# Side-chain changes in a nanobody directed at a bacterial nucleotidyltransferase domain

A protein surface that mixes charged and nonpolar groups poses two chemical problems at once. A binder must cover the nonpolar groups closely enough to displace water, while offering partners to any charges it buries. The site considered here, on a nucleotidyltransferase domain-containing protein from a Candidatus Rokubacteria bacterium, is such a surface: a helix bearing arginine and glutamate side chains lies beside leucine-containing strands and short loops. The binder is a 125-residue nanobody (VHH). All structures and binding outcomes described here are computed, and none comes from a laboratory measurement.

Target sequence: MSLSAPATTRARALERVREIIFQVLDDRDVRVYLFGSSVTGRVRRSSDIDVAIDPLHVHTFPSALLAELRERLEESEVPYDVDIVDLSVASPEIRARIEREGLLWRG

Starting nanobody: EVQLLESGGGLVQPGGSLRLSCAASGRPLYLYGMGWFRQAPGKGREFVATISLSGDTTYYGDSVKGRFTISRDNSKNTAYLQMNSLRAEDTAVYYCAARDFLDSYYYDPKRYNYWGQGTQVTVSS

Computed backbone of the complex, before any changes:
């Protein structure tokens, strides 16, 4: 087994995470960013996948939908922890950083 | 921002082969779906091929299906286009492109946010 294949494993995980997120969000007006180590490329084997969501037309993201999203990601075969950050309740500083540095997946 | 640079173009006889490379810098290539497009003189950009982040899924334009193969090596931050059985009508500037929106419109150049400068392929006797 090659120890040099983490880039492909991570790419496959990102595809699956994105698929799950988009299935749960469907056609809602929600902006989605990938951020953190995934976009900088400075990834350890156990590094989390960090995703931010921004509900564009509501004050907060529905808690039931967020729970469903987290449950589906936990039930997936993705071999990384996936952290979901709700930008509607994030500090202005965190929001600005993610908007500046993140990779926009949808929005 | 991801930056893309094509290489491997040149002059080749009909029936010959070329392999194009697309080297990425700035961000990891595995964040993006990759595509190849081509543009002949006086024409718009024609979809050639696309490949998913992992490399598991590929699609090809009808004119190149069966002759061209797109691939990627995410550990080397590079995507490739293997072009076999080349014909005069394959003569064009070939561009690699990257997209962060992975919708079903993989064939539409407007869905690709990042582009290389292009590499010339000329198929001539």
């Amino acid at each position: 087994m090659s120890l040099s294949a983490p880039a492909t494993t991570r790419a496959r995980a990102l595809e699956r995470v994105r698929e799950i997120i988009f299935q749960v969000l469907d056609d809602r007006d929600v902006r989605v960013y990938l951020f953190g180590s995934s976009v900088t490329g400075r990834v350890r084997r156990s590094s989390d996948i960090d995703v931010a969501i921004d509900p564009l037309h509501v004050h907060t993201f529905p808690s039931a939908l967020l729970a469903e999203l987290r449950e589906r990601l936990e039930e997936s075969e993705v071999p990384y922890d996936v952290d979901i950050v709700d930008l509607s309740v994030a500090s202005p500083e965190i929001r600005a950083r993610i908007e500046r540095e993140g990779l926009l997946w949808r929005g | 921002e991801v930056q893309l640079l094509e290489s491997g173009g040149g002059l080749v006889q009909p029936g010959g082969s070329l392999r194009l490379s697309c080297a990425a810098s700035g961000r990891p290539l595995y964040l993006y779906g990759m595509g190849w497009f081509r543009q002949a003189p006086g024409k718009g950009r024609e979809f050639v091929a696309t490949i998913s982040l992992s490399g598991d899924t590929t699609y090809y334009g009808d004119s190149v299906k069966g002759r061209f193969t797109i691939s990627r090596d995410n550990s080397k931050n590079t995507a490739y286009l293997q072009m076999n059985s080349l014909r005069a009508e394959d003569t064009a500037v070939y561009y690699c492109a990257a997209r962060d929106f992975l919708d079903s419109y993989y064939y539409d150049p407007k869905r690709y946010n990042y582009w290389g400068q292009g590499t010339q392929v000329t198929v001539s006797s």

Residues are numbered sequentially along each chain, rather than by an antibody convention. Changes always refer to the nanobody, whose three binding loops are CDR1, CDR2 and CDR3. Each mutant is made from, and compared with, the best design so far, initially the starting nanobody.

## p.Asp56Asn/p.Leu102Lys

With p.Asp56Asn/p.Leu102Lys, predicted binding is greatly reduced. In the starting design, Asp56 of CDR2 forms a salt bridge with target Arg12, although it also lies near the like-charged target Glu15. Leu102 of CDR3 rests against target Arg18 and makes a backbone hydrogen bond to it. The mutant has no reliable modelled position on the target. Losing the salt bridge and bringing lysine near an arginine are both plausible causes.

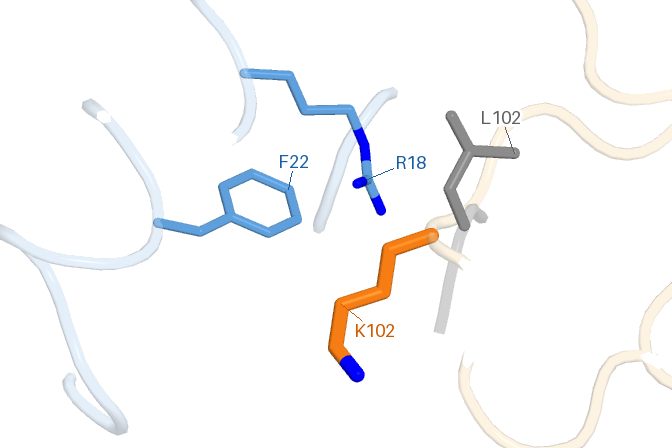
The p.Leu102Lys change, overlaid on the earlier pose near target Arg18 and Phe22, with the old side chain gray, the new one orange and target residues blue. Each close-up shows one of several predicted models, with close polar atoms joined by dashes; only those that persist from model to model count as bonds in the text.

## p.Leu53Tyr

The single change p.Leu53Tyr is predicted to be severely damaging. Leu53 in CDR2 lies against target Glu15 and hydrogen-bonds to it through the backbone. No dependable complex emerges with tyrosine. Its backbone could make the same bond, so the larger, stiffer side chain probably fits poorly against the helix.

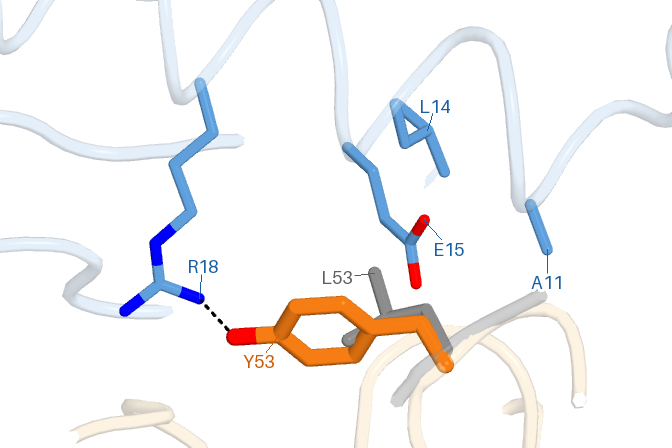
The p.Leu53Tyr change beside target Ala11, Leu14, Glu15 and Arg18.

## p.Tyr30Phe/p.Phe101Tyr

Predicted binding falls sharply with p.Tyr30Phe/p.Phe101Tyr. Tyr30 of CDR1 covers target Ala7, Arg10, Ala11 and Leu14, while Phe101 of CDR3 touches target Trp105 and Arg106. One ring loses a hydroxyl and the other gains one. The original contacts do not explain why such modest changes leave the nanobody's placement uncertain.

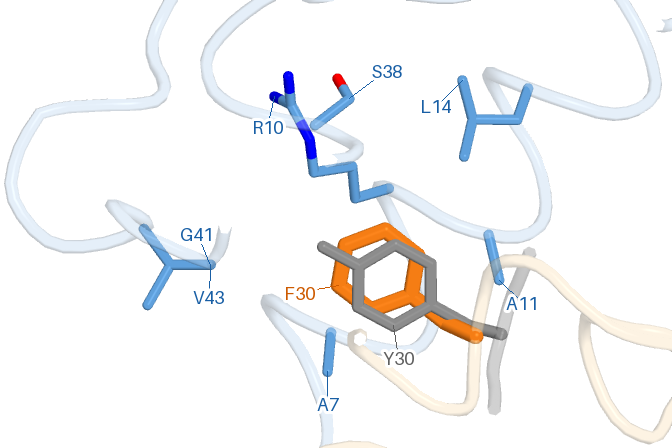
The p.Tyr30Phe change among target Ala7, Arg10, Ala11 and Leu14.

## p.Tyr32Glu/p.Leu53Gly

The mutant p.Tyr32Glu/p.Leu53Gly shows much weaker predicted binding and no well-defined pose. Tyr32 in CDR1 originally contacts target Leu103, a nonpolar neighbour that offers nothing to a carboxylate. Glycine at nanobody position 53 removes the side chain lying against target Glu15 and may loosen CDR2. Either change could be responsible.

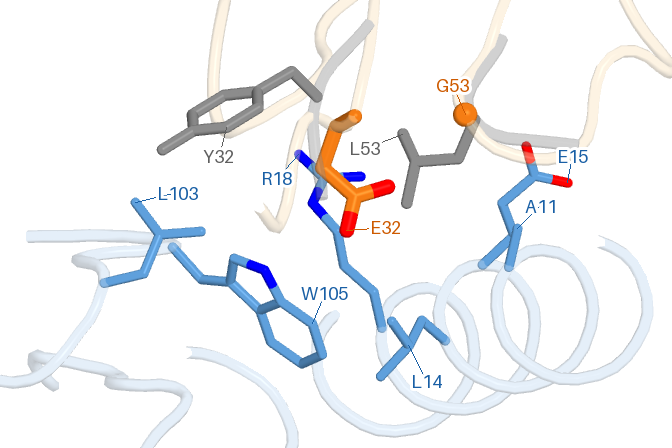
The p.Tyr32Glu/p.Leu53Gly changes, overlaid on the earlier pose near target Glu15 and Leu103.

## p.Arg27Leu/p.Pro28Ser

Combining p.Arg27Leu/p.Pro28Ser is predicted to be highly damaging. In CDR1, Arg27 hydrogen-bonds to the backbone of target Glu101, and Pro28 sits against target Gly41. Leucine has no side-chain hydrogen-bond donor, and serine lacks the ring with which proline restrains a loop. Either loss could explain why the mutant cannot be placed with confidence.

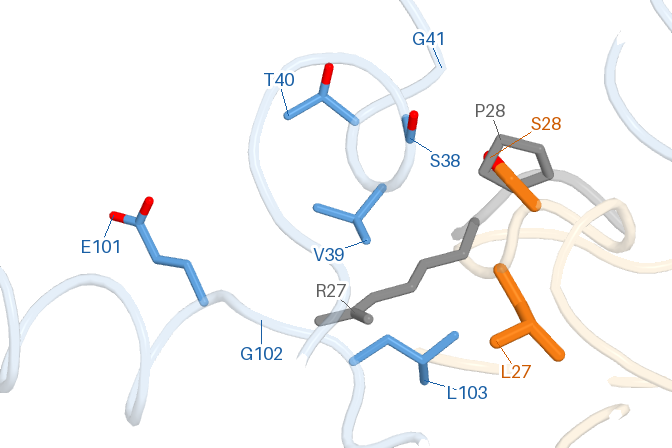
The p.Arg27Leu/p.Pro28Ser changes, overlaid on the earlier pose near target Gly41, Glu101 and Gly102.

## p.Leu102Glu

Predicted binding is strongly reduced by p.Leu102Glu. The nanobody's Leu102 adjoins target Arg18, so an acid might seem a natural partner, yet no credible complex results. Arginine has a hydrocarbon stem and a flat face as well as a charge, and leucine may be better suited to covering these.

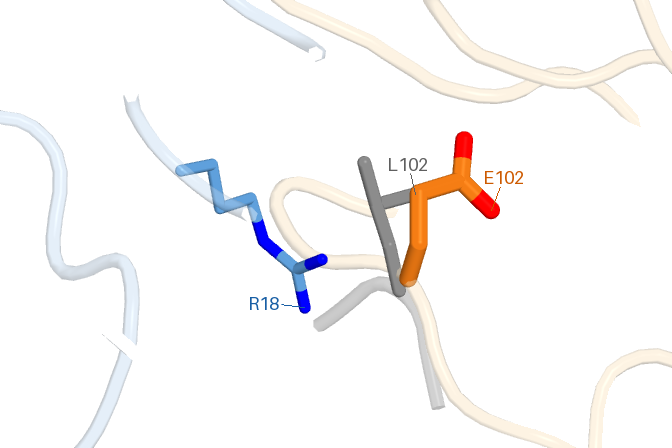
The p.Leu102Glu change, overlaid on the earlier pose beside target Arg18.

## p.Asp56Gln/p.Phe101Leu

For p.Asp56Gln/p.Phe101Leu, the prediction is a large loss of binding. Glutamine removes the charge with which nanobody Asp56 pairs with target Arg12, and leucine removes the CDR3 ring next to target Trp105 and Arg106. The mutant's pose is unresolved, and the two effects cannot be separated.

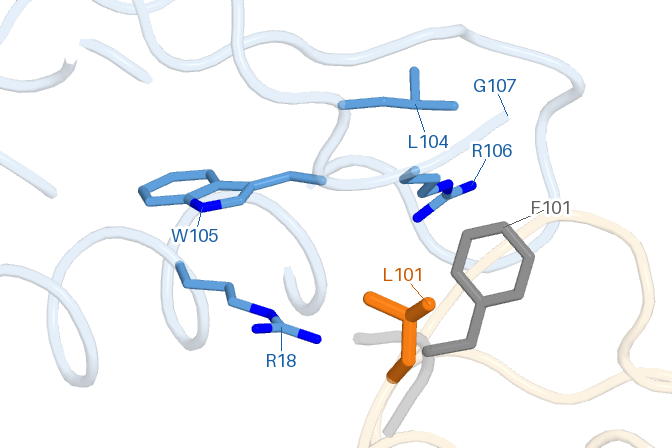
The p.Phe101Leu change near target Arg18, Leu104, Trp105 and Arg106.

## p.Tyr32Leu/p.Leu53His

The pair p.Tyr32Leu/p.Leu53His is predicted to be very damaging, with no trustworthy pose. Leucine keeps nanobody position 32 nonpolar but offers target Leu103 a different shape. Histidine puts a polar ring where nanobody Leu53 meets target Glu15. The result is consistent with a preference for leucine at 53, though the CDR1 change may contribute.

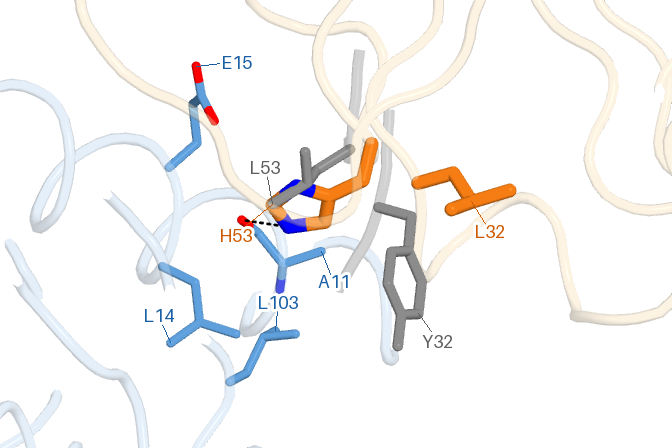
The p.Tyr32Leu/p.Leu53His changes near target Ala11, Leu14, Glu15 and Leu103.

## p.Arg27Tyr/p.Phe101Met

Predicted binding drops steeply with p.Arg27Tyr/p.Phe101Met, and the model settles on no convincing arrangement. Tyrosine may be unable to reproduce the hydrogen bond from nanobody Arg27 to the backbone of target Glu101. Methionine, though hydrophobic, lacks the flat surface that nanobody Phe101 presents to target Trp105 and Arg106.

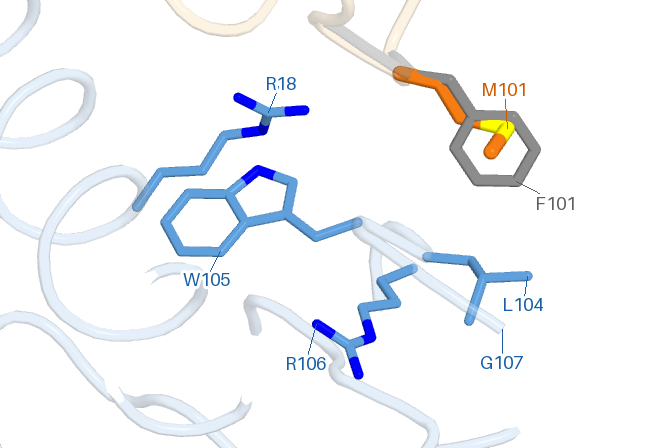
The p.Phe101Met change, overlaid on the earlier pose near target Leu104, Trp105 and Arg106.

## p.Pro28Gly/p.Tyr30Thr

With p.Pro28Gly/p.Tyr30Thr, predicted binding is far poorer. Both changes shrink CDR1, removing the proline that meets target Gly41 and the ring that spans the target helix from Ala7 to Leu14. The absence of a reliable pose may reflect lost surface, added flexibility or both.

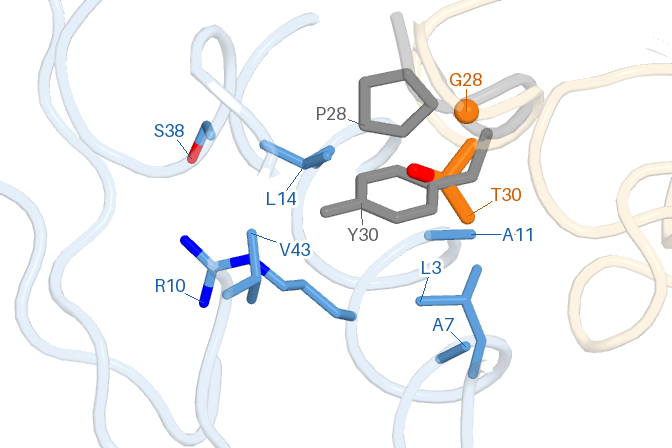
The p.Pro28Gly/p.Tyr30Thr changes near target Ala7, Arg10, Ala11 and Leu14.

## p.Pro28Phe/p.Tyr30Ala

A large reduction in predicted binding follows p.Pro28Phe/p.Tyr30Ala. CDR1 in effect trades an aromatic ring at position 30 for one at 28, and its placement becomes uncertain. Alanine cannot cover the target helix as tyrosine does, and phenylalanine may crowd the loop around target Gly41.

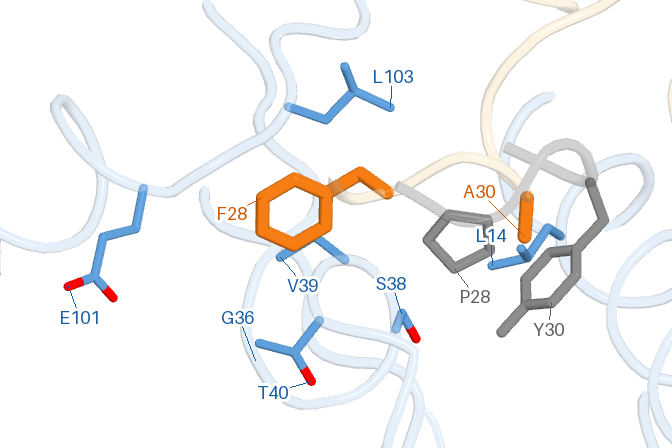
The p.Pro28Phe/p.Tyr30Ala changes, overlaid on the earlier pose near target Leu14, Ser38, Val39 and Thr40.

## p.Ser52Asn/p.Ser54Leu

The changes p.Ser52Asn/p.Ser54Leu are predicted to be severely damaging. Both CDR2 serines hydrogen-bond to target Glu15, and Ser54 adds a backbone bond to it while fitting against target Ala11 and Arg12. No secure pose remains. Asparagine shifts one donor and leucine removes another, which probably disrupts the close arrangement around the carboxylate.

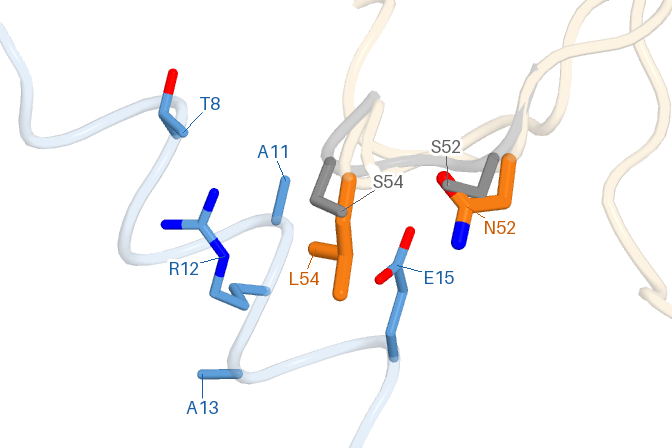
The p.Ser52Asn/p.Ser54Leu changes, overlaid on the earlier pose near target Ala11, Arg12 and Glu15.

## p.Leu102Asp

Predicted binding is greatly reduced by p.Leu102Asp, again without a dependable complex. Like glutamate, aspartate gives up the nonpolar contact of nanobody Leu102 with target Arg18. Acids of both lengths, and lysine in a double mutant, now fare badly here, suggesting that the position disfavors charge. The starting design remains the best design so far.

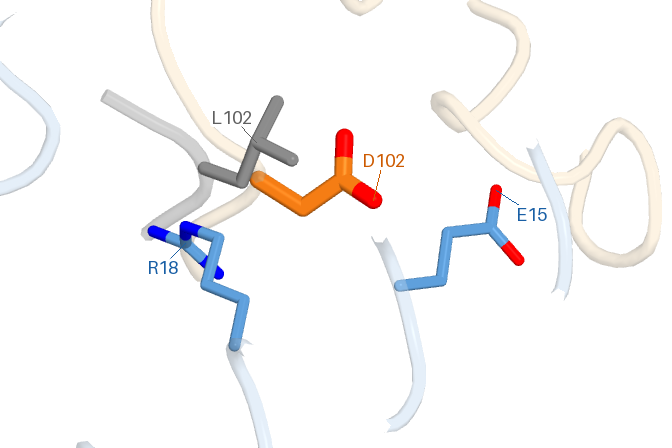
The p.Leu102Asp change, overlaid on the earlier pose near target Glu15 and Arg18.

## p.Asp100Pro/p.Phe101Tyr

With p.Asp100Pro/p.Phe101Tyr, predicted binding is improved. In CDR3, Pro100 keeps the contact that aspartate makes with target Leu103, replacing a charge with a nonpolar ring that may also stiffen the loop. Nanobody Tyr101 touches target Leu104 and Arg106, where phenylalanine touches Trp105 and Arg106. Framework residue Asn74 loses its contact with target Ala7.

Since p.Phe101Tyr also occurs in a much poorer mutant, its effect may depend on its partner, and neither change can be credited alone. Both are carried forward in the new best design so far.

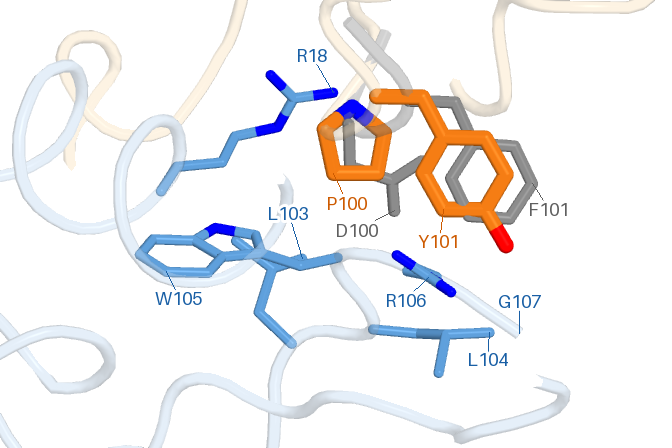
The p.Asp100Pro/p.Phe101Tyr changes near target Leu103, Leu104, Trp105 and Arg106.

## p.Leu31Val

The change p.Leu31Val is predicted to be advantageous. In the best design so far, Leu31 of CDR1 touches only target Leu103, whereas valine reaches target Leu14 and Leu34 as well. Nanobody Pro28 gains contacts with target Val39 and Thr40, and nanobody Tyr101 with target Phe22. A shorter side chain making wider contact suggests that valine lets the loop settle more closely into this hydrophobic patch. The change is retained.

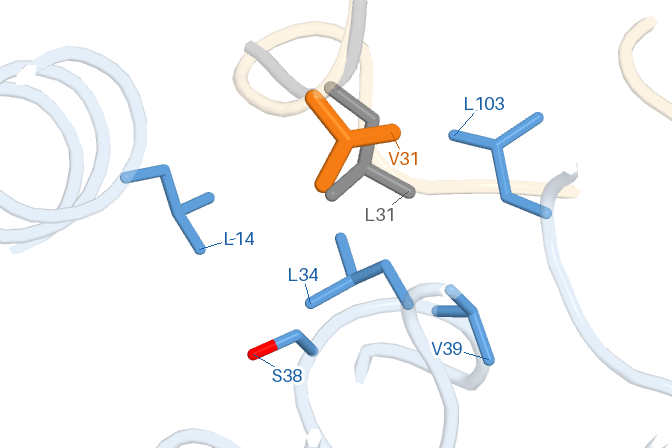
The p.Leu31Val change among target Leu14, Leu34, Ser38, Val39 and Leu103.

## p.Tyr32His

Predicted binding is reduced by p.Tyr32His. Histidine keeps the CDR1 contact with target Leu103, while nanobody Tyr30 gains target Ala11 and nanobody Tyr101 gains target Trp105. These contacts do not account for the decline, although a smaller, more polar ring may be a poorer partner for leucine. Tyr32 stays.

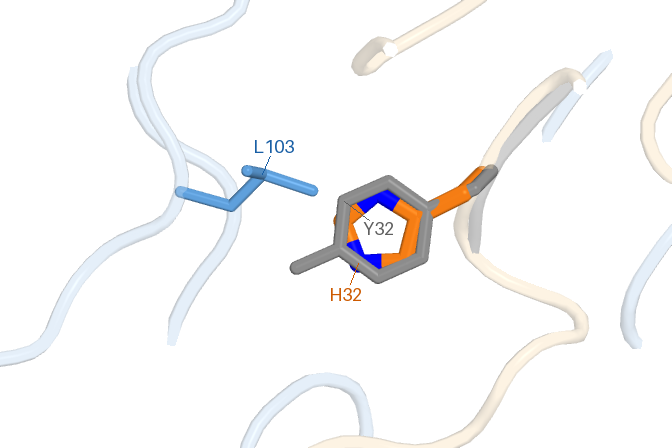
The p.Tyr32His change beside target Leu103.

## p.Asp56Trp

On its own, p.Asp56Trp is predicted to be highly damaging and yields no reliable pose. Tryptophan removes the repulsion between nanobody Asp56 and target Glu15, but also the salt bridge to target Arg12. All three neutral replacements occur in much poorer mutants, suggesting that the bridge is worth more than the repulsion costs, though bulk may also matter here.

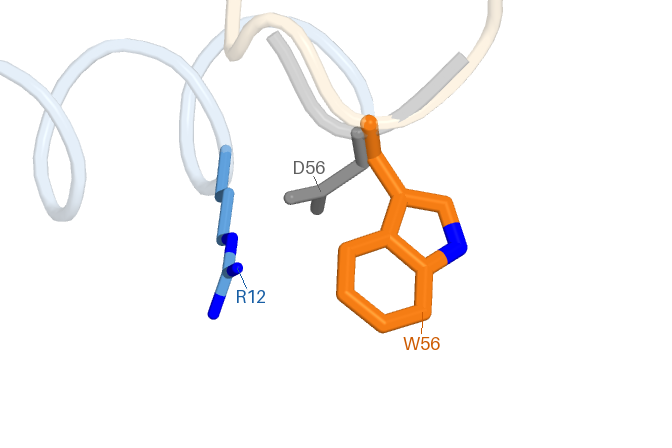
The p.Asp56Trp change beside target Arg12.

## p.Pro28Gln/p.Ser54Asn

Predicted binding falls heavily with p.Pro28Gln/p.Ser54Asn, leaving the complex poorly defined. Nanobody Pro28 now lies along target Val39, Thr40 and Gly41, a fit that flexible glutamine may not reproduce. Asparagine can donate hydrogen bonds, but may be too large for the space nanobody Ser54 occupies beside target Ala11, Arg12 and Glu15.

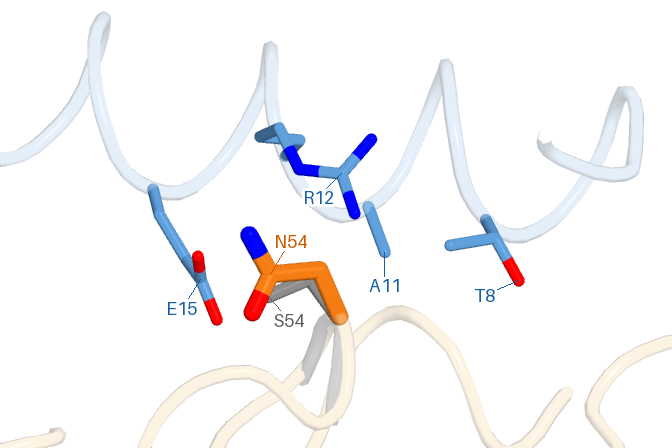
The p.Ser54Asn change, overlaid on the earlier pose near target Thr8, Ala11, Arg12 and Glu15.

## p.Tyr30Phe/p.Gly33Ala

The mutant p.Tyr30Phe/p.Gly33Ala has improved predicted binding. In CDR1, Phe30 keeps tyrosine's contacts with target Ala7, Arg10 and Leu14, while Ala33, like glycine, makes no persistent target contact. The gains lie nearby: nanobody Arg27 adds a hydrogen bond to the backbone of target Gly102 and touches target Leu103, and nanobody Val31 meets target Ser38.

Alanine may restrain the loop, or losing the hydroxyl may let it shift, but neither change is tested alone. The contrast with p.Tyr30Phe/p.Phe101Tyr shows how much the surrounding sequence can matter. Both changes are kept.

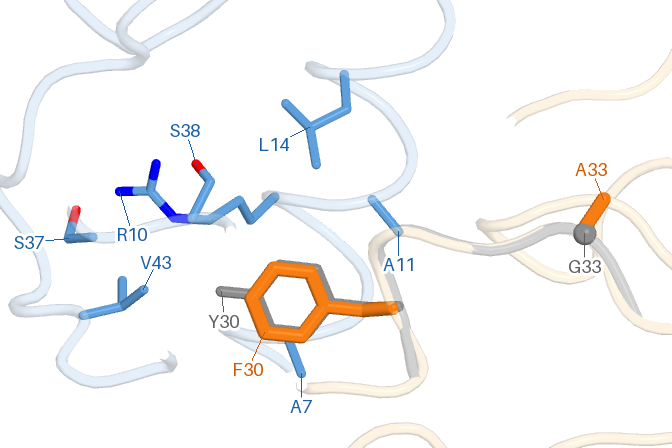
The p.Tyr30Phe/p.Gly33Ala changes near target Ala7, Arg10, Leu14 and Ser38.

## The resulting design

The best design overall carries p.Tyr30Phe/p.Leu31Val/p.Gly33Ala/p.Asp100Pro/p.Phe101Tyr. Its predicted binding is greatly improved over the start, and its interface is modelled with confidence.

Final nanobody: EVQLLESGGGLVQPGGSLRLSCAASGRPLFVYAMGWFRQAPGKGREFVATISLSGDTTYYGDSVKGRFTISRDNSKNTAYLQMNSLRAEDTAVYYCAARPYLDSYYYDPKRYNYWGQGTQVTVSS

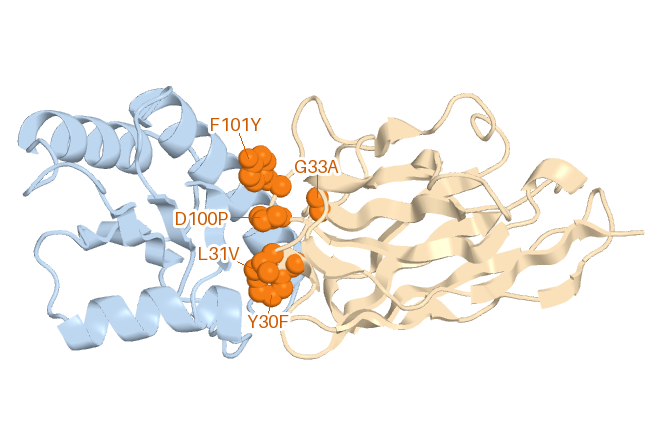
The final complex, with the target pale blue, the nanobody pale orange and side chains that differ from the start as orange spheres.

## What the target asks of a binder

At the charged part of the target helix, the predictions favor the original CDR2. Ser52, Ser54 and the backbone of Leu53 hydrogen-bond to target Glu15, while Asp56 pairs with target Arg12. Small hydroxyl side chains at 52 and 54, leucine at 53 and an acid at 56 appear to suit this region.

In CDR1, they favor close, largely nonpolar coverage: an aromatic ring at 30 over target Ala7, Arg10 and Leu14, compact valine at 31 against target Leu34, Ser38 and Leu103, and tyrosine at 32 beside target Leu103. Nanobody Arg27 bonds to the backbone of target Glu101 and Gly102, and nanobody Pro28 follows target Val39 to Gly41. In CDR3, Pro100 meets target Leu103, and Tyr101 finally lies against target Arg18 and Phe22. Support for nanobody positions 27, 28, 30, 33, 52, 54, 100 and 101 comes only from paired changes and is correspondingly less certain.

The predictions disfavor an aromatic ring at nanobody position 53, histidine at 32 and loss of the acid at 56. They also disfavor charge at nanobody position 102, even though the leucine there has no persistent contact in the final model: a nearby target arginine is not sufficient reason to introduce an acid.